# A nanobody against a helical face of Escherichia coli YhcO

Target, the uncharacterized protein YhcO from Escherichia coli O157:H7: MNIYTFDFDEIESQEDFYRDFSQTFGLAKDKVRDLDSLWDVLMNDVLPLPLEIEFVHLGEKTRRRFGALILLFDEAEEELEGHLRFNVRH

Starting nanobody (VHH): EVQLVESGGGLVQPGGSLTLSCAASGSISSIRIMAWYRQAPGKKRELVAGITSAGKTEYMDSVKGRFTISRDNAKNSVYLQMNSLRAEDTAVYYCTAMILPRGEPTVSTYWGQGTLVTVSS

In silico complex, binder last:
């Protein structure tokens, strides 16, 4: 299972995350631009499952900013029955 | 369309407890994530706690060990048990529900009108 790490010392906005996510998975420029398009990508066999998404360096202020994103990945892990794994470190 | 009705706010002394409740009604079958946000005067709205459809939880660090989020999927309700309350917990608390569809066109977040919690001697 491949692990894809997103470093929140480097990611400041949700737009930064969407750009980095798209680059990581070789997606078209505007394929992932909001929670709706991210959910669609997660649910529709676009990504090379099984895989793990890992967020690192997630502090309190960053958790507040990205709380909805974290919950969306938590929900996706449950919906995909662990073929997508999601971990938050720190 | 989802309607969210909060209850349980009020005035409480430091060290006290409150339980916030929120009931969802309407087109509720696609609700995946329910959460509580709060906004203190002059502050930005912030996530307090969230819970997924299967019960996985996230908490802001300052409330861990003091607050517990839970949900009753049969009643389409979410709860926030707040213990060991502090003056800094004073805020308007908002219930939210997030629609995460597989067959619907968009993600939508719905908000309640808010319930005031005041922690004061």
């Amino acid at each position: 299972m491949n692990i894809y790490t997103f470093d929140f010392d480097e990611i400041e906005s949700q737009e930064d995350f969407y750009r980095d996510f798209s680059q990581t998975f070789g997606l078209a420029k505007d394929k992932v631009r909001d929670l709706d398009s991210l959910w669609d990508v997660l649910m529709n066999d676009v990504l090379p499952l099984p895989l793990e998404i890992e967020f690192v360096h997630l502090g309190e202020k960053t958790r507040r900013r990205f709380g909805a994103l974290i919950l969306l990945f938590d929900e996706a892990e449950e919906e995909l029955e662990g073929h997508l794994r999601f971990n938050v470190r720190h | 369309e989802v309607q969210l009705v909060e209850s349980g706010g009020g005035l409480v002394q430091p060290g006290g407890s409150l339980t916030l409740s929120c009931a969802a009604s309407g087109s509720i079958s696609s609700i995946r994530i329910m959460a509580w946000y709060r906004q203190a005067p002059g502050k930005k709205r912030e996530l307090v706690a969230g819970i997924t459809s299967a019960g996985k939880t996230e908490y802001m660090d300052s409330v861990k060990g003091r607050f517990t989020i839970s949900r009753d999927n049969a009643k389409n309700s979410v709860y926030l048990q707040m213990n060991s309350l502090r003056a800094e917990d004073t805020a308007v608390y908002y219930c939210t529900a997030m629609i995460l569809p597989r067959g619907e066109p968009t993600v939508s977040t719905y908000w309640g009108q808010g319930t005031l919690v005041t922690v004061s001697s």

The site was helical, with a hydrophobic patch (target Leu35, Trp39, Leu71 and Leu72) bordered by acidic residues, including Asp36, Asp40, Asp74, Glu75 and Glu78. The starting binder engaged it through all three complementarity-determining regions (CDRs) and part of the framework. Residues are numbered sequentially along each chain, not by an antibody scheme. All structures and binding effects came from computation, not from experiment.

## CDR3 and CDR1 near target Trp39

Trial 1 put arginine in place of Leu100, a CDR3 residue that had rested against target Trp39 and Glu75. The variant was predicted to bind far better than the starting design and became the running best. Arg100 itself made no lasting contact. The pose shifted, bringing binder Met98 against target Trp39 and Leu72 and binder Ile33 against Leu72, while binder Thr52 lost its hydrogen bond to target Glu78. The gain may have come from this reseating on the hydrophobic patch.

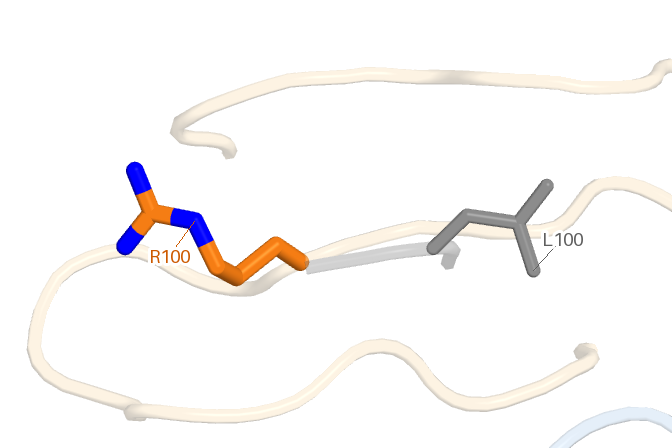
Arginine (orange) in place of Leu100 (gray), with the old binder overlaid on the new pose; target residues, blue in the close-ups, were too distant to draw here. In every panel, a dashed line is a polar contact in that particular model; the description keeps to bonds found in a majority of the models.

Trial 2 combined threonine in place of Arg32 (CDR1) with asparagine in place of Ser108 (CDR3). Arg32 had lain against target Trp39 and Glu75 and formed a salt bridge with Glu79, whereas Ser108 had only grazed target Asp36. Predicted binding was about the same, and neither change was kept. Thr32 preserved the packing and Asn108 remained peripheral, suggesting that the salt bridge was dispensable.

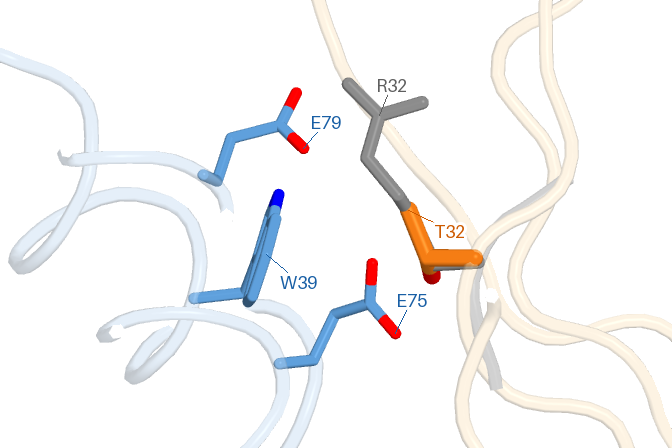
Threonine in place of Arg32, with target Trp39, Glu75 and Glu79.

## CDR2 and CDR3 around the hydrophobic patch

Trial 3 introduced tyrosine in place of Thr52, a CDR2 residue touching target Glu75, and again asparagine in place of Ser108, near target Asp36. The design underperformed the running best in silico by a wide margin. It yielded no reliable pose from which to read contacts. Because Asn108 had been tolerated in trial 2, the bulky tyrosine was the likelier cause.

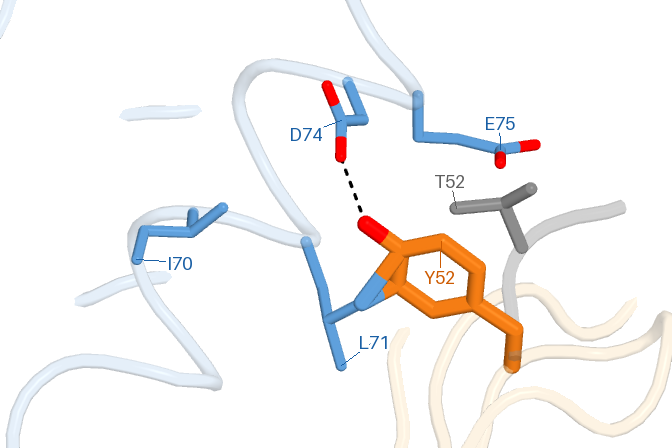
Tyrosine in place of Thr52, with target Ile70, Leu71, Asp74 and Glu75.

In trial 4, CDR2 received tryptophan in place of Thr57 and valine in place of Glu58. Thr57 had scarcely reached target Leu71. Glu58 had formed a salt bridge with target Arg63 and touched Ile70 and Leu71, but sat near the like charge of Asp74. The pair left predicted binding essentially unchanged and was set aside. Trp57 stayed marginal, Val58 met target Gly67 and Leu71, and binder Asp61 gained a salt bridge with target Arg64. Together with relief of the repulsion, these contacts may have offset the lost bridge.

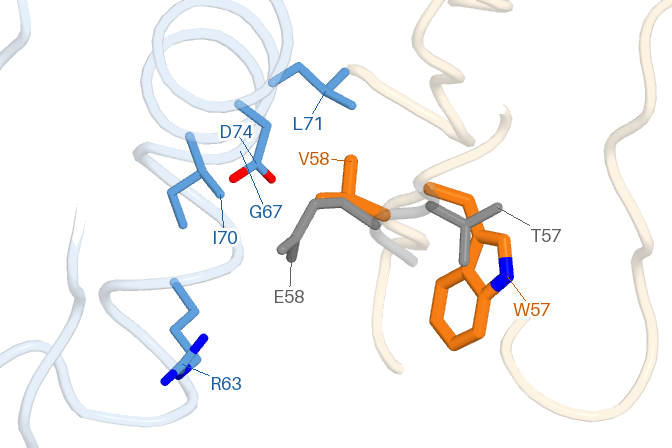
Valine in place of Glu58 and tryptophan in place of Thr57, with target Arg63, Gly67, Ile70, Leu71 and Asp74.

Trial 5 used methionine in place of Gly50 (CDR2) and tryptophan in place of Met98 (CDR3). Gly50 had made minimal contact with target Leu71, and Met98 had leaned on target Trp39 and Leu72. This design was predicted to bind worse and was dropped. In a shifted pose, Met50 touched target Leu35 and Ala68, while Trp98 touched target Leu35, Trp39 and Leu72 and hydrogen-bonded to Asp36. However, binder Ile33 left target Leu72, and binder Leu47 left target Gly67. The added bulk may have made local contacts at the expense of the overall fit.

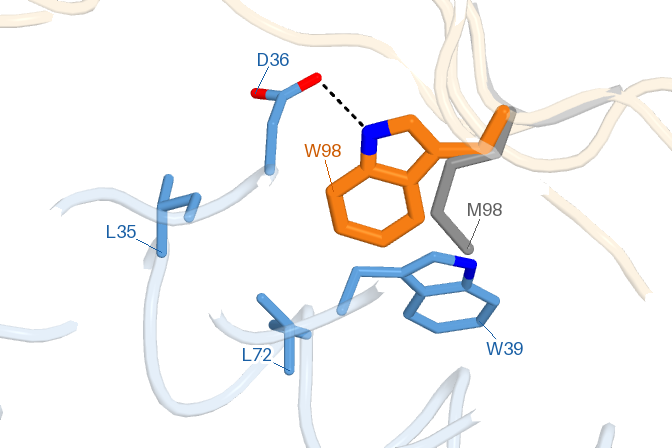
Tryptophan in place of Met98, with target Leu35, Asp36, Trp39 and Leu72 and the old binder overlaid on the new pose.

Trial 6 altered CDR3 with phenylalanine in place of Val107, which had touched target Trp39, and arginine in place of Thr109, which had hydrogen-bonded to target Asp36 through both backbone and side chain. The variant underperformed in silico, so the running best stood. Phe107 still met Trp39, and Arg109 touched target Leu35 and formed a salt bridge with Asp36. A flexible ion pair may have been a poor substitute for two hydrogen bonds, although the phenylalanine could also have contributed.

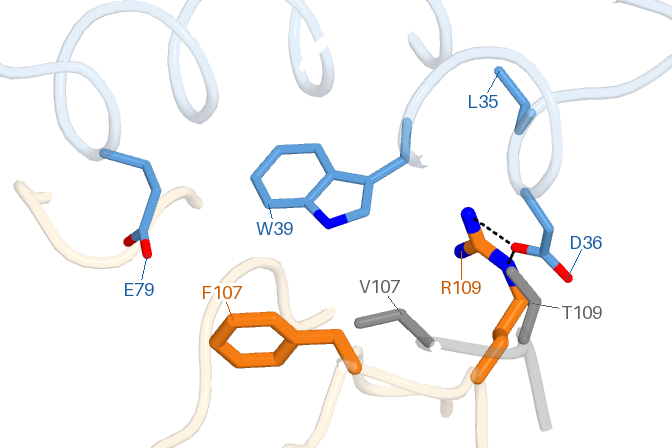
Arginine in place of Thr109 and phenylalanine in place of Val107, with target Leu35, Asp36, Trp39 and Glu79.

## The loops along the acidic border

Trial 7 paired histidine in place of Arg32 with arginine in place of Lys56 (CDR2). Arg32 had contacted target Trp39, Glu75 and Glu79, and Lys56 had lain against target Asp74 in a salt bridge. The design outperformed the running best in silico, and both changes were carried forward. His32 kept the packing without the bridge to Glu79, while Arg56 formed salt bridges with target Asp74, Glu77 and Glu78. Its broad guanidinium group plausibly suited these clustered carboxylates, though neither change was tested alone.

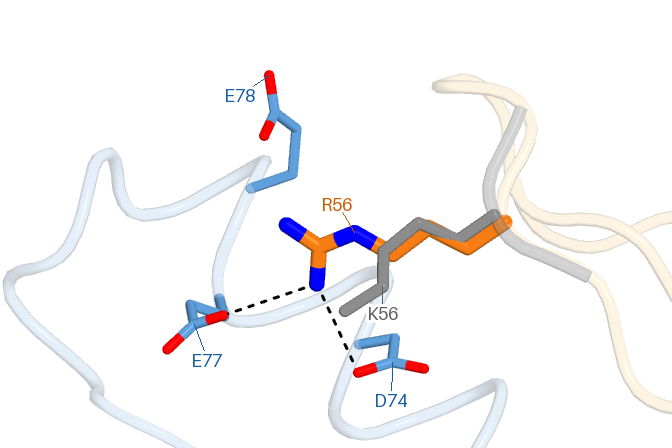
Arginine in place of Lys56, with target Asp74, Glu77 and Glu78.

Trial 8 put tyrosine in place of Ile33 (CDR1) and valine in place of Thr109. Ile33 had nestled against target Leu71, Leu72 and Glu75, and Thr109 had made its two hydrogen bonds to target Asp36. Predicted binding was far worse, and the pair was discarded. The binder could not be placed with confidence. Tyrosine may have crowded the patch, and valine lacks the hydroxyl of threonine, so either could have been responsible.

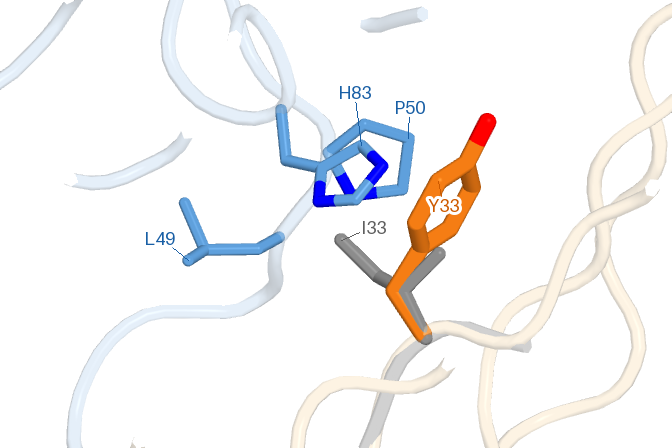
Tyrosine in place of Ile33, with target Leu49, Pro50 and His83 and the old binder overlaid on the new pose.

Trial 9 introduced threonine in place of Ser53 (CDR2) and serine in place of Thr106 (CDR3). Ser53 had made backbone and side-chain hydrogen bonds to target Glu75, and Thr106 had touched target Asp40. The variant was predicted to bind slightly better and became the running best. Thr53 kept both bonds, while Ser106 hardly reached Asp40. These contacts did not explain the small gain.

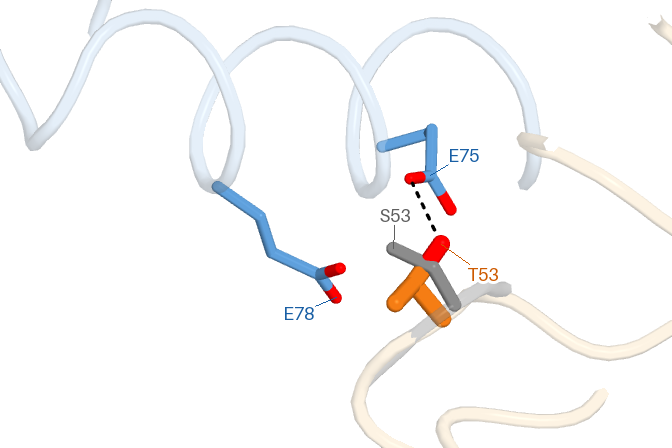
Threonine in place of Ser53, with target Glu75 and Glu78.

## CDR3 and its neighboring loops across both helices

In trial 10, the binder carried valine in place of Met98, by then seated on target Leu35 and Trp39, and tyrosine in place of Ser108, which had just brushed target Asp36. It greatly underperformed in silico and was not kept. Val98 had no persistent target contact, Tyr108 remained peripheral, and binder Val107 lost a backbone hydrogen bond to target Asp40. Valine was probably too short to reach the patch, although an effect of the tyrosine was not excluded.

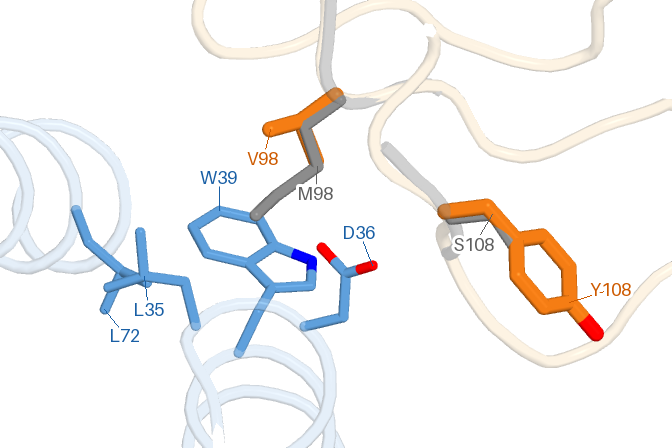
Valine in place of Met98 and tyrosine in place of Ser108, with target Leu35, Asp36, Trp39 and Leu72.

Trial 11 combined phenylalanine in place of Ser29, a CDR1 residue without stable target contact, with threonine in place of Ser106, which had skirted target Asp40. The design performed about as well as the running best in silico and did not replace it. Phe29 found no steady partner, Thr106 regained its contact with Asp40, and binder Arg56 lost its salt bridges to target Asp74 and Glu77. Neither changed position appeared decisive.

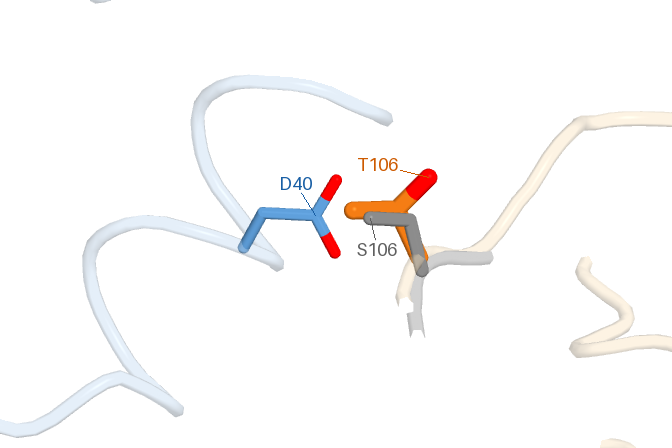
Threonine in place of Ser106, with target Asp40.

Trial 12 used lysine in place of Thr52 and leucine in place of Met98. Thr52 had fitted against target Leu71, Asp74 and Glu75, and Met98 against target Leu35 and Trp39. The result was predicted to bind far worse, and the running best was retained. No dependable pose emerged. Despite the nearby acids, lysine may have been too long for this position, or branched leucine may have fitted less well than methionine.

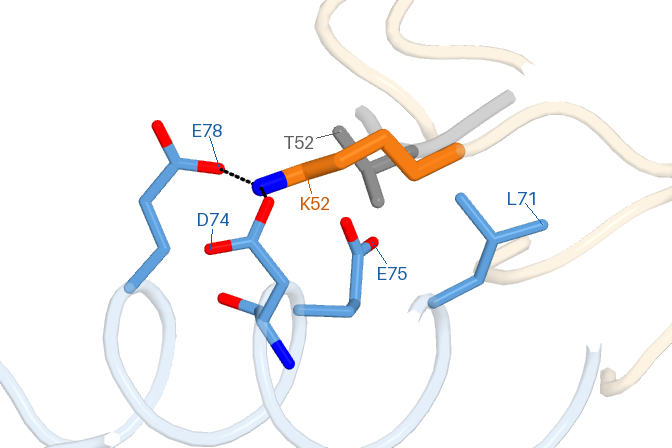
Lysine in place of Thr52, with target Leu71, Asp74, Glu75 and Glu78.

Trial 13 put lysine in place of His32, which had touched target Trp39 and Glu75, and serine in place of Thr53, which had hydrogen-bonded twice to Glu75. There was no appreciable difference in predicted binding, and neither change was adopted. Both new residues preserved those contacts, and Lys32 added a salt bridge to target Glu79. As in trial 2, that bridge seemed to matter little.

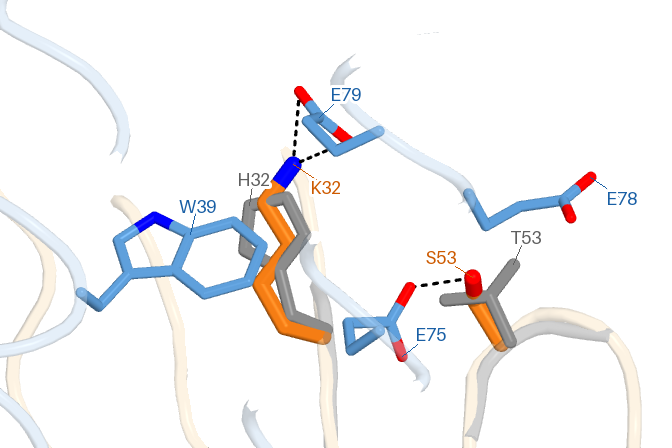
Lysine in place of His32 and serine in place of Thr53, with target Trp39, Glu75, Glu78 and Glu79.

Trial 14 paired asparagine in place of Thr52 with proline in place of Val107. Thr52 had touched target Leu71, Asp74 and Glu75, while Val107 had touched target Asp36 and Trp39 and made a backbone hydrogen bond to Asp40. The pair underperformed in silico and was dropped. Asn52 retained Leu71 and hydrogen-bonded to Asp74 but lost Glu75, and Pro107, which has no backbone amide hydrogen, retained only Trp39. Losses at either position could have accounted for the decline.

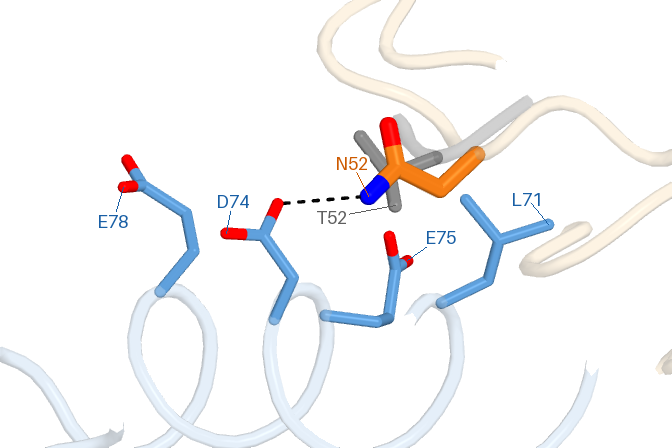
Asparagine in place of Thr52, with target Leu71, Asp74, Glu75 and Glu78.

Trial 15 made a single change, asparagine in place of Thr109, whose backbone and hydroxyl had both bonded to target Asp36. The variant was predicted to bind far worse and was not kept. Asn109 preserved only the backbone bond, and binder Val107 lost its hydrogen bond to target Asp40. The threonine hydroxyl therefore probably helped to anchor this stretch of CDR3.

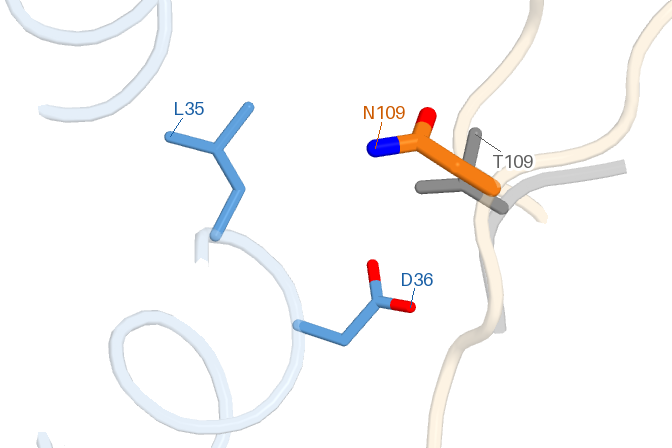
Asparagine in place of Thr109, with target Leu35 and Asp36.

## The interface as a whole

The best design came from trial 9 and was predicted, with a confident interface, to bind far better than the start. It differed from the start by His32, Thr53, Arg56, Arg100 and Ser106.

Final nanobody: EVQLVESGGGLVQPGGSLTLSCAASGSISSIHIMAWYRQAPGKKRELVAGITTAGRTEYMDSVKGRFTISRDNAKNSVYLQMNSLRAEDTAVYYCTAMIRPRGEPSVSTYWGQGTLVTVSS

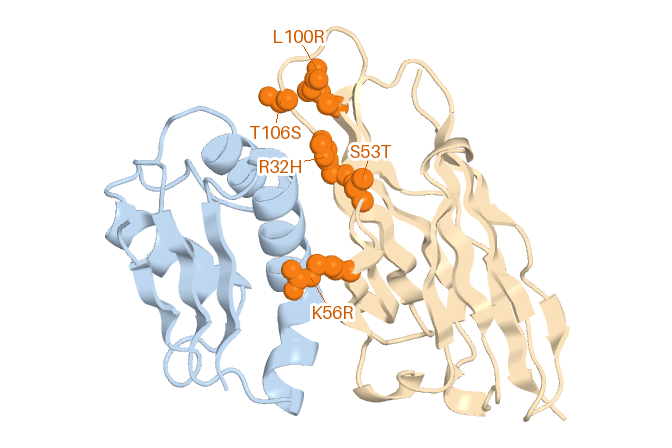
The final complex, with the target in pale blue, the binder in pale orange and the side chains that differ from the start as orange spheres.

The predictions favored a binder that covered the hydrophobic patch with moderately sized nonpolar side chains: Ile33 on target Leu71 and Leu72, Met98 on target Leu35 and Trp39, and Val107 on target Trp39. Arginine was strongly preferred to leucine at binder position 100, apparently through its effect on the pose. Along the acidic border, the predictions favored threonine at binder position 109 for target Asp36 and, less certainly, arginine at 56 for target Asp74 and Glu77. Serine or threonine at binder position 53 held target Glu75, and position 32 accepted several side chains that kept its packing.

The clearest thing to avoid was loss of the hydroxyl at binder position 109. Every design that replaced binder Thr52, Met98, Val107 or Ile33 also fared worse in silico, although each carried a second change. Extra bulk or an additional salt bridge did not reliably improve predicted binding.